Biochemist: A phenylalanine sits on a strand near the target's N terminus, between an arginine and another phenylalanine. What is this protein, and what faces it?

Structural biologist: It is a DUF1499 domain-containing protein from Thermoactinomycetaceae, paired with an 83-residue minibinder. Every structure and outcome here is computed rather than measured, with changes in binding taken from a model's assessment of each variant's interface.

Biochemist: Here is the target: MSGMKRFFSGITETGEHAAETDLKTHYYRARAAEAGERLLQLPKQNPSFKLIHYDQERGEVMFEYKNALGLTHDIVVTIFSITPIRSAVDIHAAIRGRIFDFGWNRKIVRLIYAHLNQTLTTESGA

And the starting binder: MSVEEILKEVKKVIESIKEGRIVAIEIKANLSDEEFEKLKEEFKKLEEEYPDIRIWVTREKGVLTIEIYRFKKETVERKERLQ

Here is the predicted structure of the unmutated complex.
């Protein structure tokens, strides 16, 4: 059908074993629901983010981000409830329709973590 | 494109998408509100059938945007352990 387009994307994701510190999983002294609520405020402070979905029970937030070149990134944030007062946050960022992201995915990861770092108490991770 | 045709295309992506990947589909379609709600219900059923898959759909200016994400196996296992 001529009215359909499918996009594959270059990715950057965080994880416990990431080589770069800013791509390692971040930990916070917060309940998972609190971390989710802080993420919901991000588009108000940075309108390049658009909230697509928040699933509080699963600890999942989906954003779209429009970069300065007008390209769209698809962002999945996963919140793990480690203890009742401790959460871990991972971020998956994909630049829609591009194999090479020109460093934008990492920039977006840093923006999200910077927001969380300013609004929650950070903790040392595993 | 009909709801049934859209579902067929989404199922093709689910069958091919590797863990830790996201695929976006943009479709020019004039779905009724009823058809759009049916599509969302069918996507929720697919998420139940494929627990490692998430499907998000938005509708804006006559364009449907469907985002399909498959979690990494490690992520699914961590979620199950913390449940």

How do they meet?

Structural biologist: The binder's first strand pairs with the target backbone at Gly3, Lys5 and that phenylalanine, Phe7. Its second and third strands cover the target's sheet around Met62 and Val76, and its third helix lies against target Phe80.

Biochemist: What happens to the binder with V13I/R21Y/W56M/Y69T?

Structural biologist: A large predicted loss, with no reliable placement on the target. Binder Trp56 and Tyr69, on the second and third strands, both covered target Val76. Removing both rings may leave that patch poorly filled, though the other mutations could contribute.

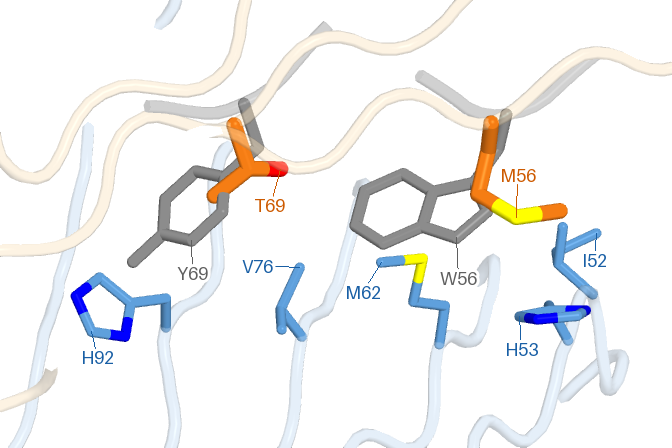
W56M and Y69T near target Met62, Val76 and His92, with old side chains gray, new ones orange and target residues blue. Only one of the repeated predictions is pictured each time, with dashes for its possible hydrogen bonds; a bond that most other predictions lack is treated as absent in the text.

Biochemist: And W56F/E67V/Y69F?

Structural biologist: Predicted affinity is higher, making this the best design so far. Binder Phe56 and Phe69 keep rings on target Val76. On the third strand, Glu67 paired with target Arg96 but sat near acidic Glu64 and Asp74; Val67 rests against Met62 and Asp74. Relief of repulsion may outweigh the lost salt bridge, although no mutation is isolated.

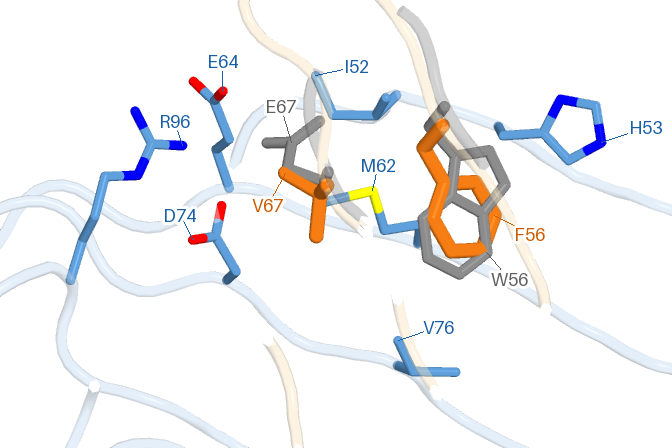
W56F and E67V near target Met62, Glu64, Asp74 and Arg96.

Biochemist: Building on that, what about G20A/I25V/E47R/F71I?

Structural biologist: It is a much poorer predicted binder. Binder Val25 still touches target Met4, but Arg47, on the second helix, forfeits the salt bridge to target Arg58. In the loop after the third strand, Ile71 hardly reaches target Glu60, where the phenylalanine rested.

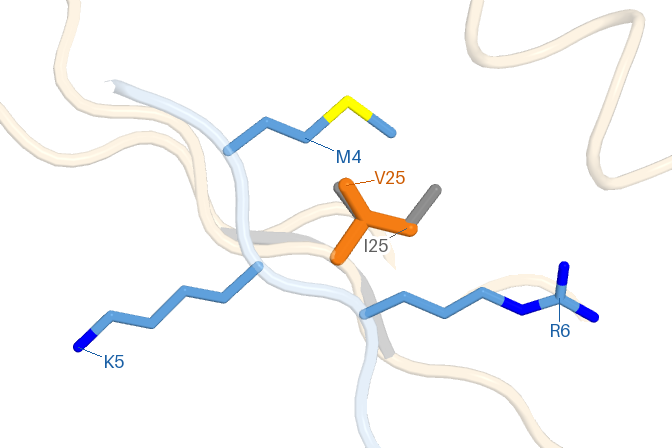
I25V beside target Met4, Lys5 and Arg6.

Biochemist: How does E9N/E26Q/F69V fare?

Structural biologist: It is expected to hurt. Binder Gln26, on the first strand, keeps its backbone bond to target Lys5 but lacks the charge to pair with Arg96. Binder Val69 only grazes target Val76 and leaves His92, so it seems too short to replace the ring.

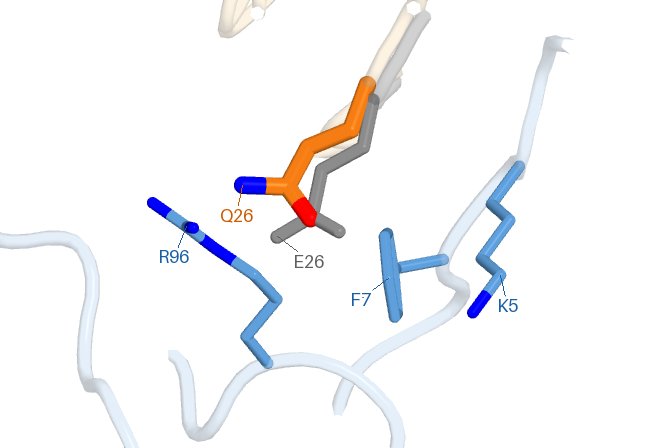
E26Q with target Lys5, Phe7 and Arg96.

Biochemist: The next round is M1Y/G20Q/E26A/K28R.

Structural biologist: Predicted affinity is far lower. Binder Ala26 loses the side-chain contacts with target Phe7 and Arg96. Binder Gln20 adds hydrogen bonds to target Glu13 and His92, yet its neighbor Arg21 lets go of target Ser9 and Ile11, apparently a poor trade.

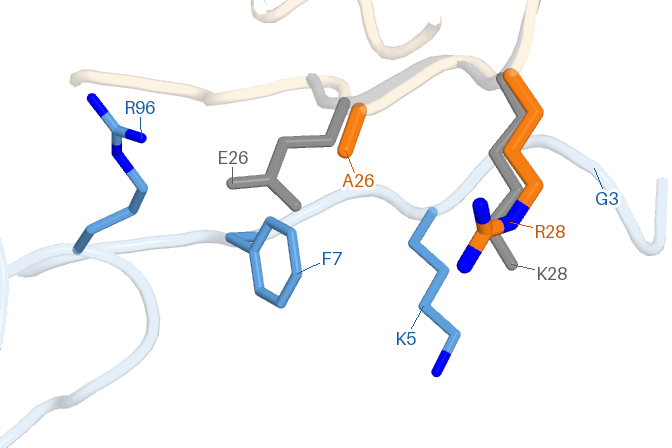
E26A and K28R near target Gly3, Phe7 and Arg96.

Biochemist: What does R21I/F71L/R78Q/L82V do?

Structural biologist: It is computed to be unfavorable. On the binder's third helix, Gln78 gives up arginine's salt bridge to target Glu16 and hydrogen bond to Tyr27, while Val82 withdraws from target Phe80 and Ile82. Both probably lack the reach. Binder Ile21 and Leu71 shed contacts too.

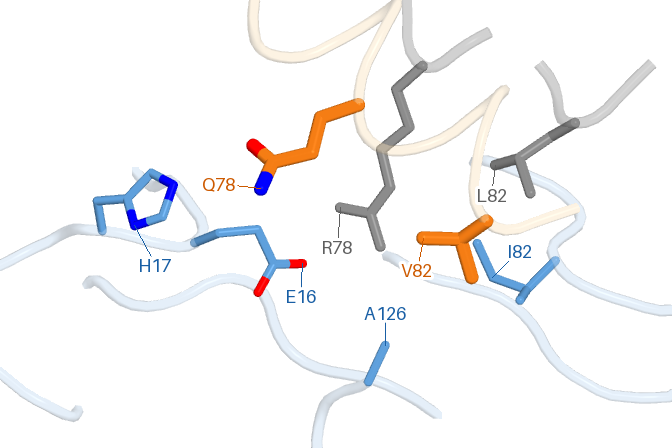
R78Q and L82V with target Glu16, His17, Ile82 and Ala126, the old binder superimposed on the new pose.

Biochemist: And G20L/E47W/V67Y?

Structural biologist: That is expected to hurt badly, and no dependable complex emerges. Tyrosine might crowd the spot where binder Val67 met target Met62 and Asp74, and Trp47 cannot form a salt bridge with target Arg58, but the cause remains uncertain.

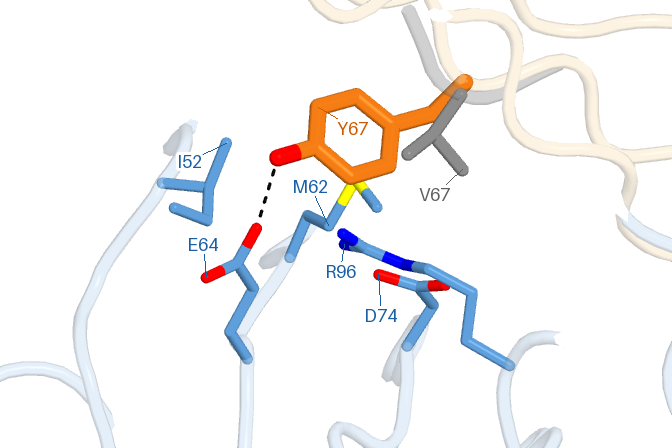
V67Y near target Met62, Glu64 and Asp74.

Biochemist: What comes of A24D/R54Y/V67P?

Structural biologist: A steep predicted loss. Binder Asp24, on the first strand, gains a hydrogen bond to target Ser9 but brings negative charge near Asp74. Tyr54, on the second, drops the salt bridge to target Glu60. Binder Pro67 keeps valine's contacts, though proline generally suits strands poorly.

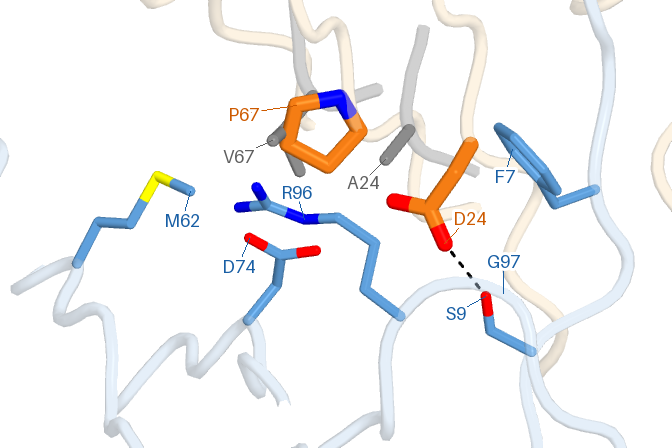
A24D and V67P near target Phe7, Met62 and Asp74.

Biochemist: How about E9A/I22T/A24E/E26L?

Structural biologist: Predicted affinity is lower. Binder Leu26 still lies against target Phe7 but cannot pair with Arg96. On the same strand, Thr22 exchanges packing on target Ile11 and Asp74 for hydrogen bonds to Ser9 and His92, and Glu24 bonds to target Gly97. These polar additions seem insufficient compensation.

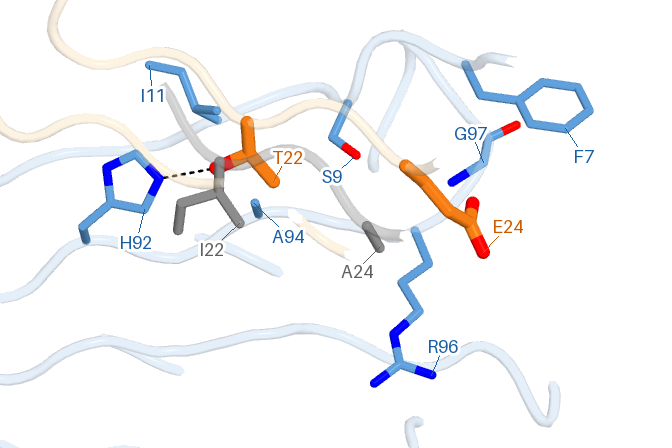
I22T and A24E near target Phe7, Ser9, His92 and Gly97.

Biochemist: Next comes A24V/E47Q/K72L/L82A.

Structural biologist: It is computed to be strongly unfavorable. Binder Val24 keeps alanine's contacts, so the trouble may lie elsewhere. Gln47 and the loop residue Leu72 lose salt bridges to target Arg58 and Glu13 respectively, and binder Ala82 falls short of target Phe80 and Ile82.

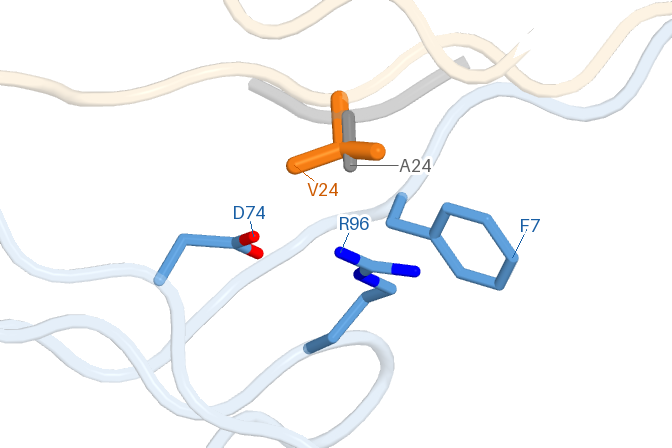
A24V with target Phe7, Asp74 and Arg96.

Biochemist: What about M1V/V13L/T65R?

Structural biologist: This is a poorer predicted binder. Binder Val1 and Leu13 preserve contacts with target Met1 and Arg6. However, Arg65 on the third strand puts positive charge near target Arg96, which the threonine scarcely touched, so repulsion is a plausible cause.

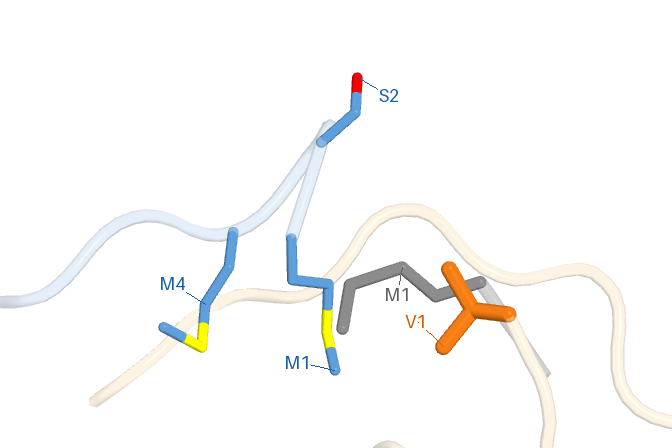
M1V beside target Met1, Ser2 and Met4.

Biochemist: And M1P/K28P/T58S/E80R?

Structural biologist: A predicted gain, and it becomes the best design so far. Binder Pro1 stays against target Met1, which binder Ile27 now reaches too. Pro28, on the first strand, touches target Gly3 but loses the backbone hydrogen bond. Binder Ser58 still meets target Ile52, and Arg80 has no lasting partner. These contacts don't readily explain the outcome.

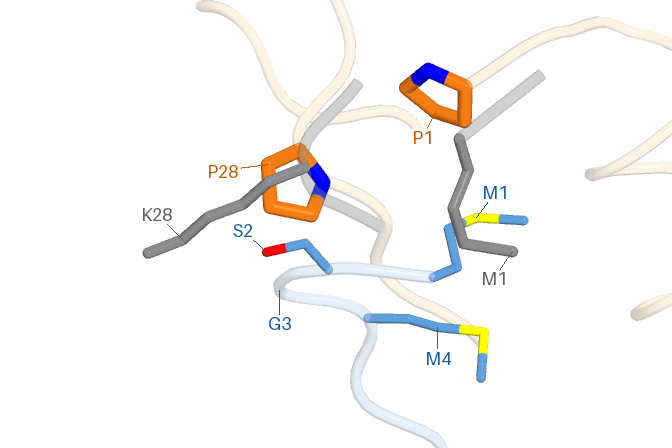
K28P and M1P along target Met1, Ser2, Gly3 and Met4.

Biochemist: From that design, what does P1M/S58A/F71I do?

Structural biologist: Predicted affinity is much lower. Binder Met1 and Ile27 both miss target Met1, Ala58 on the second strand leaves target Ile52, and Ile71 only brushes target Glu60. Earlier designs tolerated the methionine, which casts more suspicion on the other two mutations.

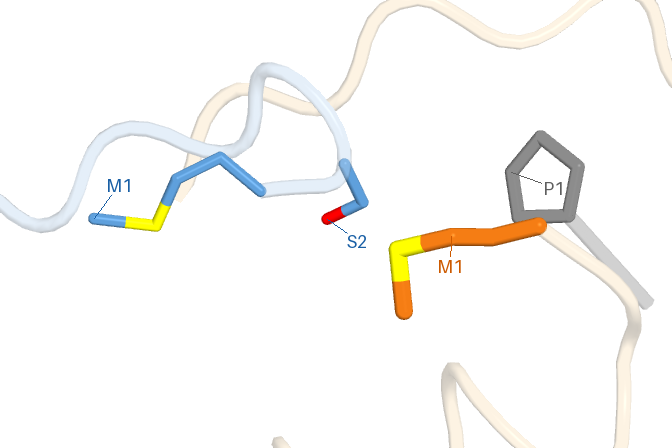
P1M near target Met1 and Ser2.

Biochemist: How does E9I/A24G/K72Q/R78H turn out?

Structural biologist: It is expected to hurt considerably. Binder Gly24 keeps its backbone bond but has no methyl to set against target Phe7 and Arg96. The other mutations remove salt bridges to target Arg6, Glu13 and Glu16, and a new one from binder Lys79 to Glu16 apparently cannot compensate.

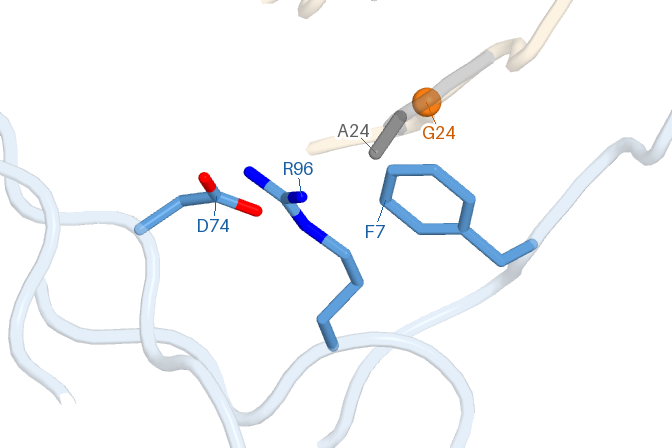
A24G with target Phe7, Asp74 and Arg96.

Biochemist: What about E5D/K40E/L46I?

Structural biologist: Predicted affinity is essentially unchanged, so the mutations aren't kept. Binder residue 5 only skims target Met1, and residues 40 and 46, on the second helix, have no stable target contact before or after.

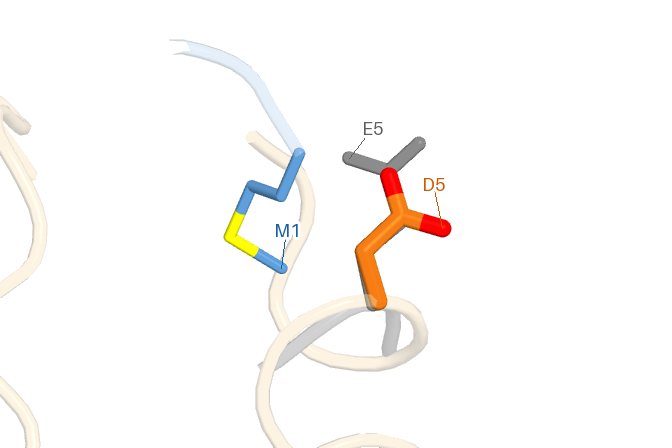
E5D near target Met1.

Biochemist: And K12E/S16I/V23I?

Structural biologist: It is computed to be about neutral and isn't carried forward. On the binder's first helix, Glu12 gains a salt bridge to target Arg6, and Ile16 reaches target Phe8. But binder Ile23 leaves Arg6, and its strand neighbors lose packing on target Phe7 and Met4, so the changes may cancel.

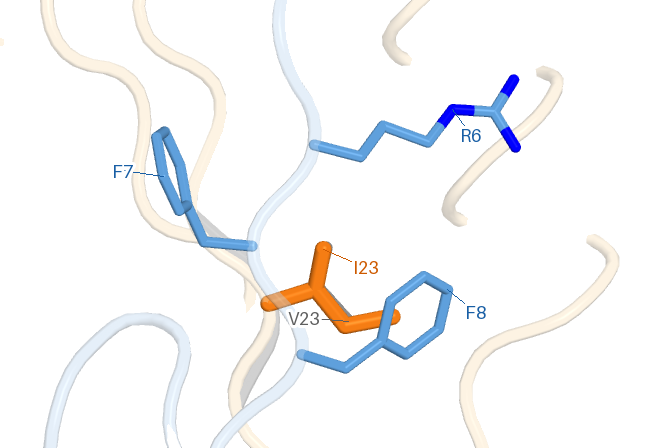
V23I beside target Arg6, Phe7 and Phe8.

Biochemist: What happens with E26R/E47K/R54Y/F71H?

Structural biologist: A predicted loss. Binder Arg26 and Lys47 now face like charges, target Arg96 and Arg58, although Lys47 finds target Asp55. Binder Tyr54 trades its salt bridge with target Glu60 for contacts with Met62 and Val76, seemingly displacing binder Phe56. The hydrogen bond from binder His71 to Glu60 doesn't rescue it.

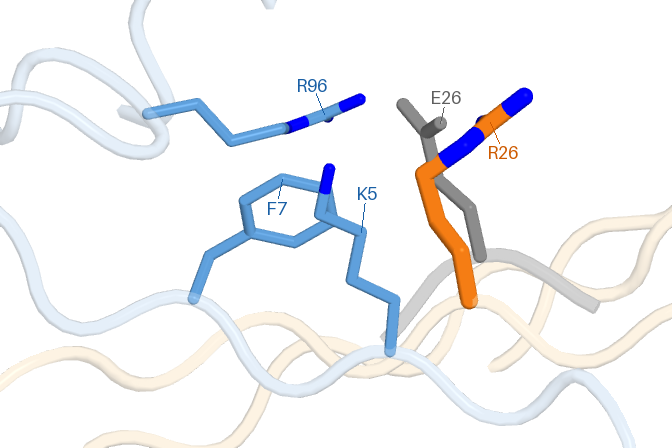
E26R with target Lys5, Phe7 and Arg96.

Biochemist: And R21Q/A24W/E47Y/F71S?

Structural biologist: It is a far poorer predicted binder, with no credible docking. Tryptophan may not fit where binder Ala24 nestled against target Phe7 and Arg96, but the side chains that met target Ile11, Arg58 and Glu60 change as well.

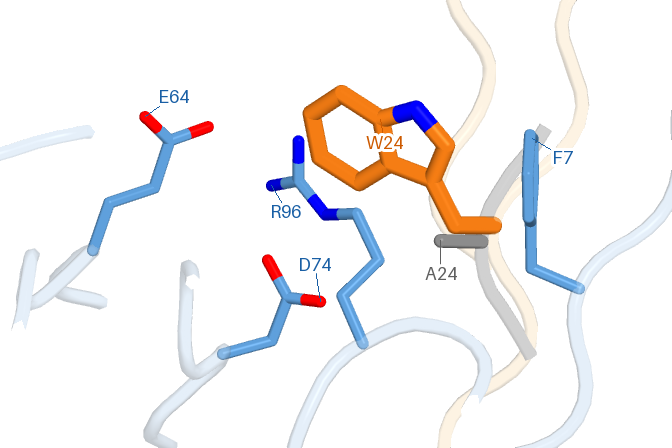
A24W near target Phe7, Glu64, Asp74 and Arg96.

Biochemist: Which design is best overall?

Structural biologist: The one combining W56F/E67V/Y69F with M1P/K28P/T58S/E80R. It is a better predicted binder than the start, with a confidently modelled interface.

Its sequence is: PSVEEILKEVKKVIESIKEGRIVAIEIPANLSDEEFEKLKEEFKKLEEEYPDIRIFVSREKGVLTIVIFRFKKETVERKRRLQ

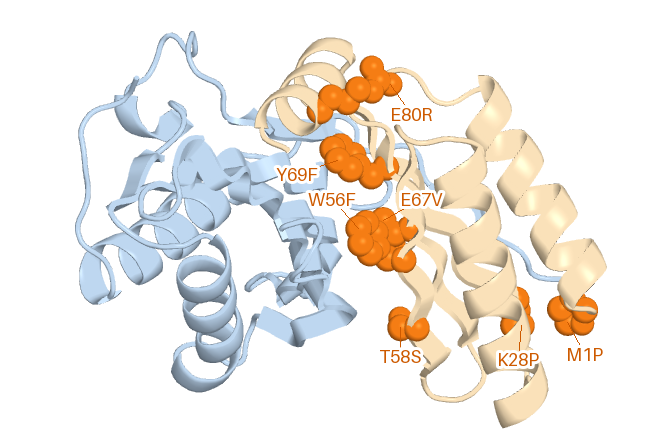
The final complex, with the target pale blue, the binder pale orange and side chains that differ from the start as orange spheres.

Biochemist: So what does this target want?

Structural biologist: Every round combines mutations, so individual preferences are inferences. The predictions favor a binder strand paired with target Lys5 and Phe7, carrying alanine at 24 and glutamate at 26 to meet target Arg96. Over target Met62 and Val76, they favor phenylalanines at binder positions 56 and 69, with a small, uncharged valine at 67.

Around that core, they favor binder Arg21 by target Ser9, Phe71 by Glu60 and Leu82 on Phe80. Complementary charges complete it: binder Glu47 with target Arg58, Arg54 with Glu60, Lys72 with Glu13 and Arg78 with Glu16. They disfavor adding positive charge near target Arg96 or negative charge near Asp74, replacing binder Ala24, and shortening the side chains that reach target Val76 and Phe80.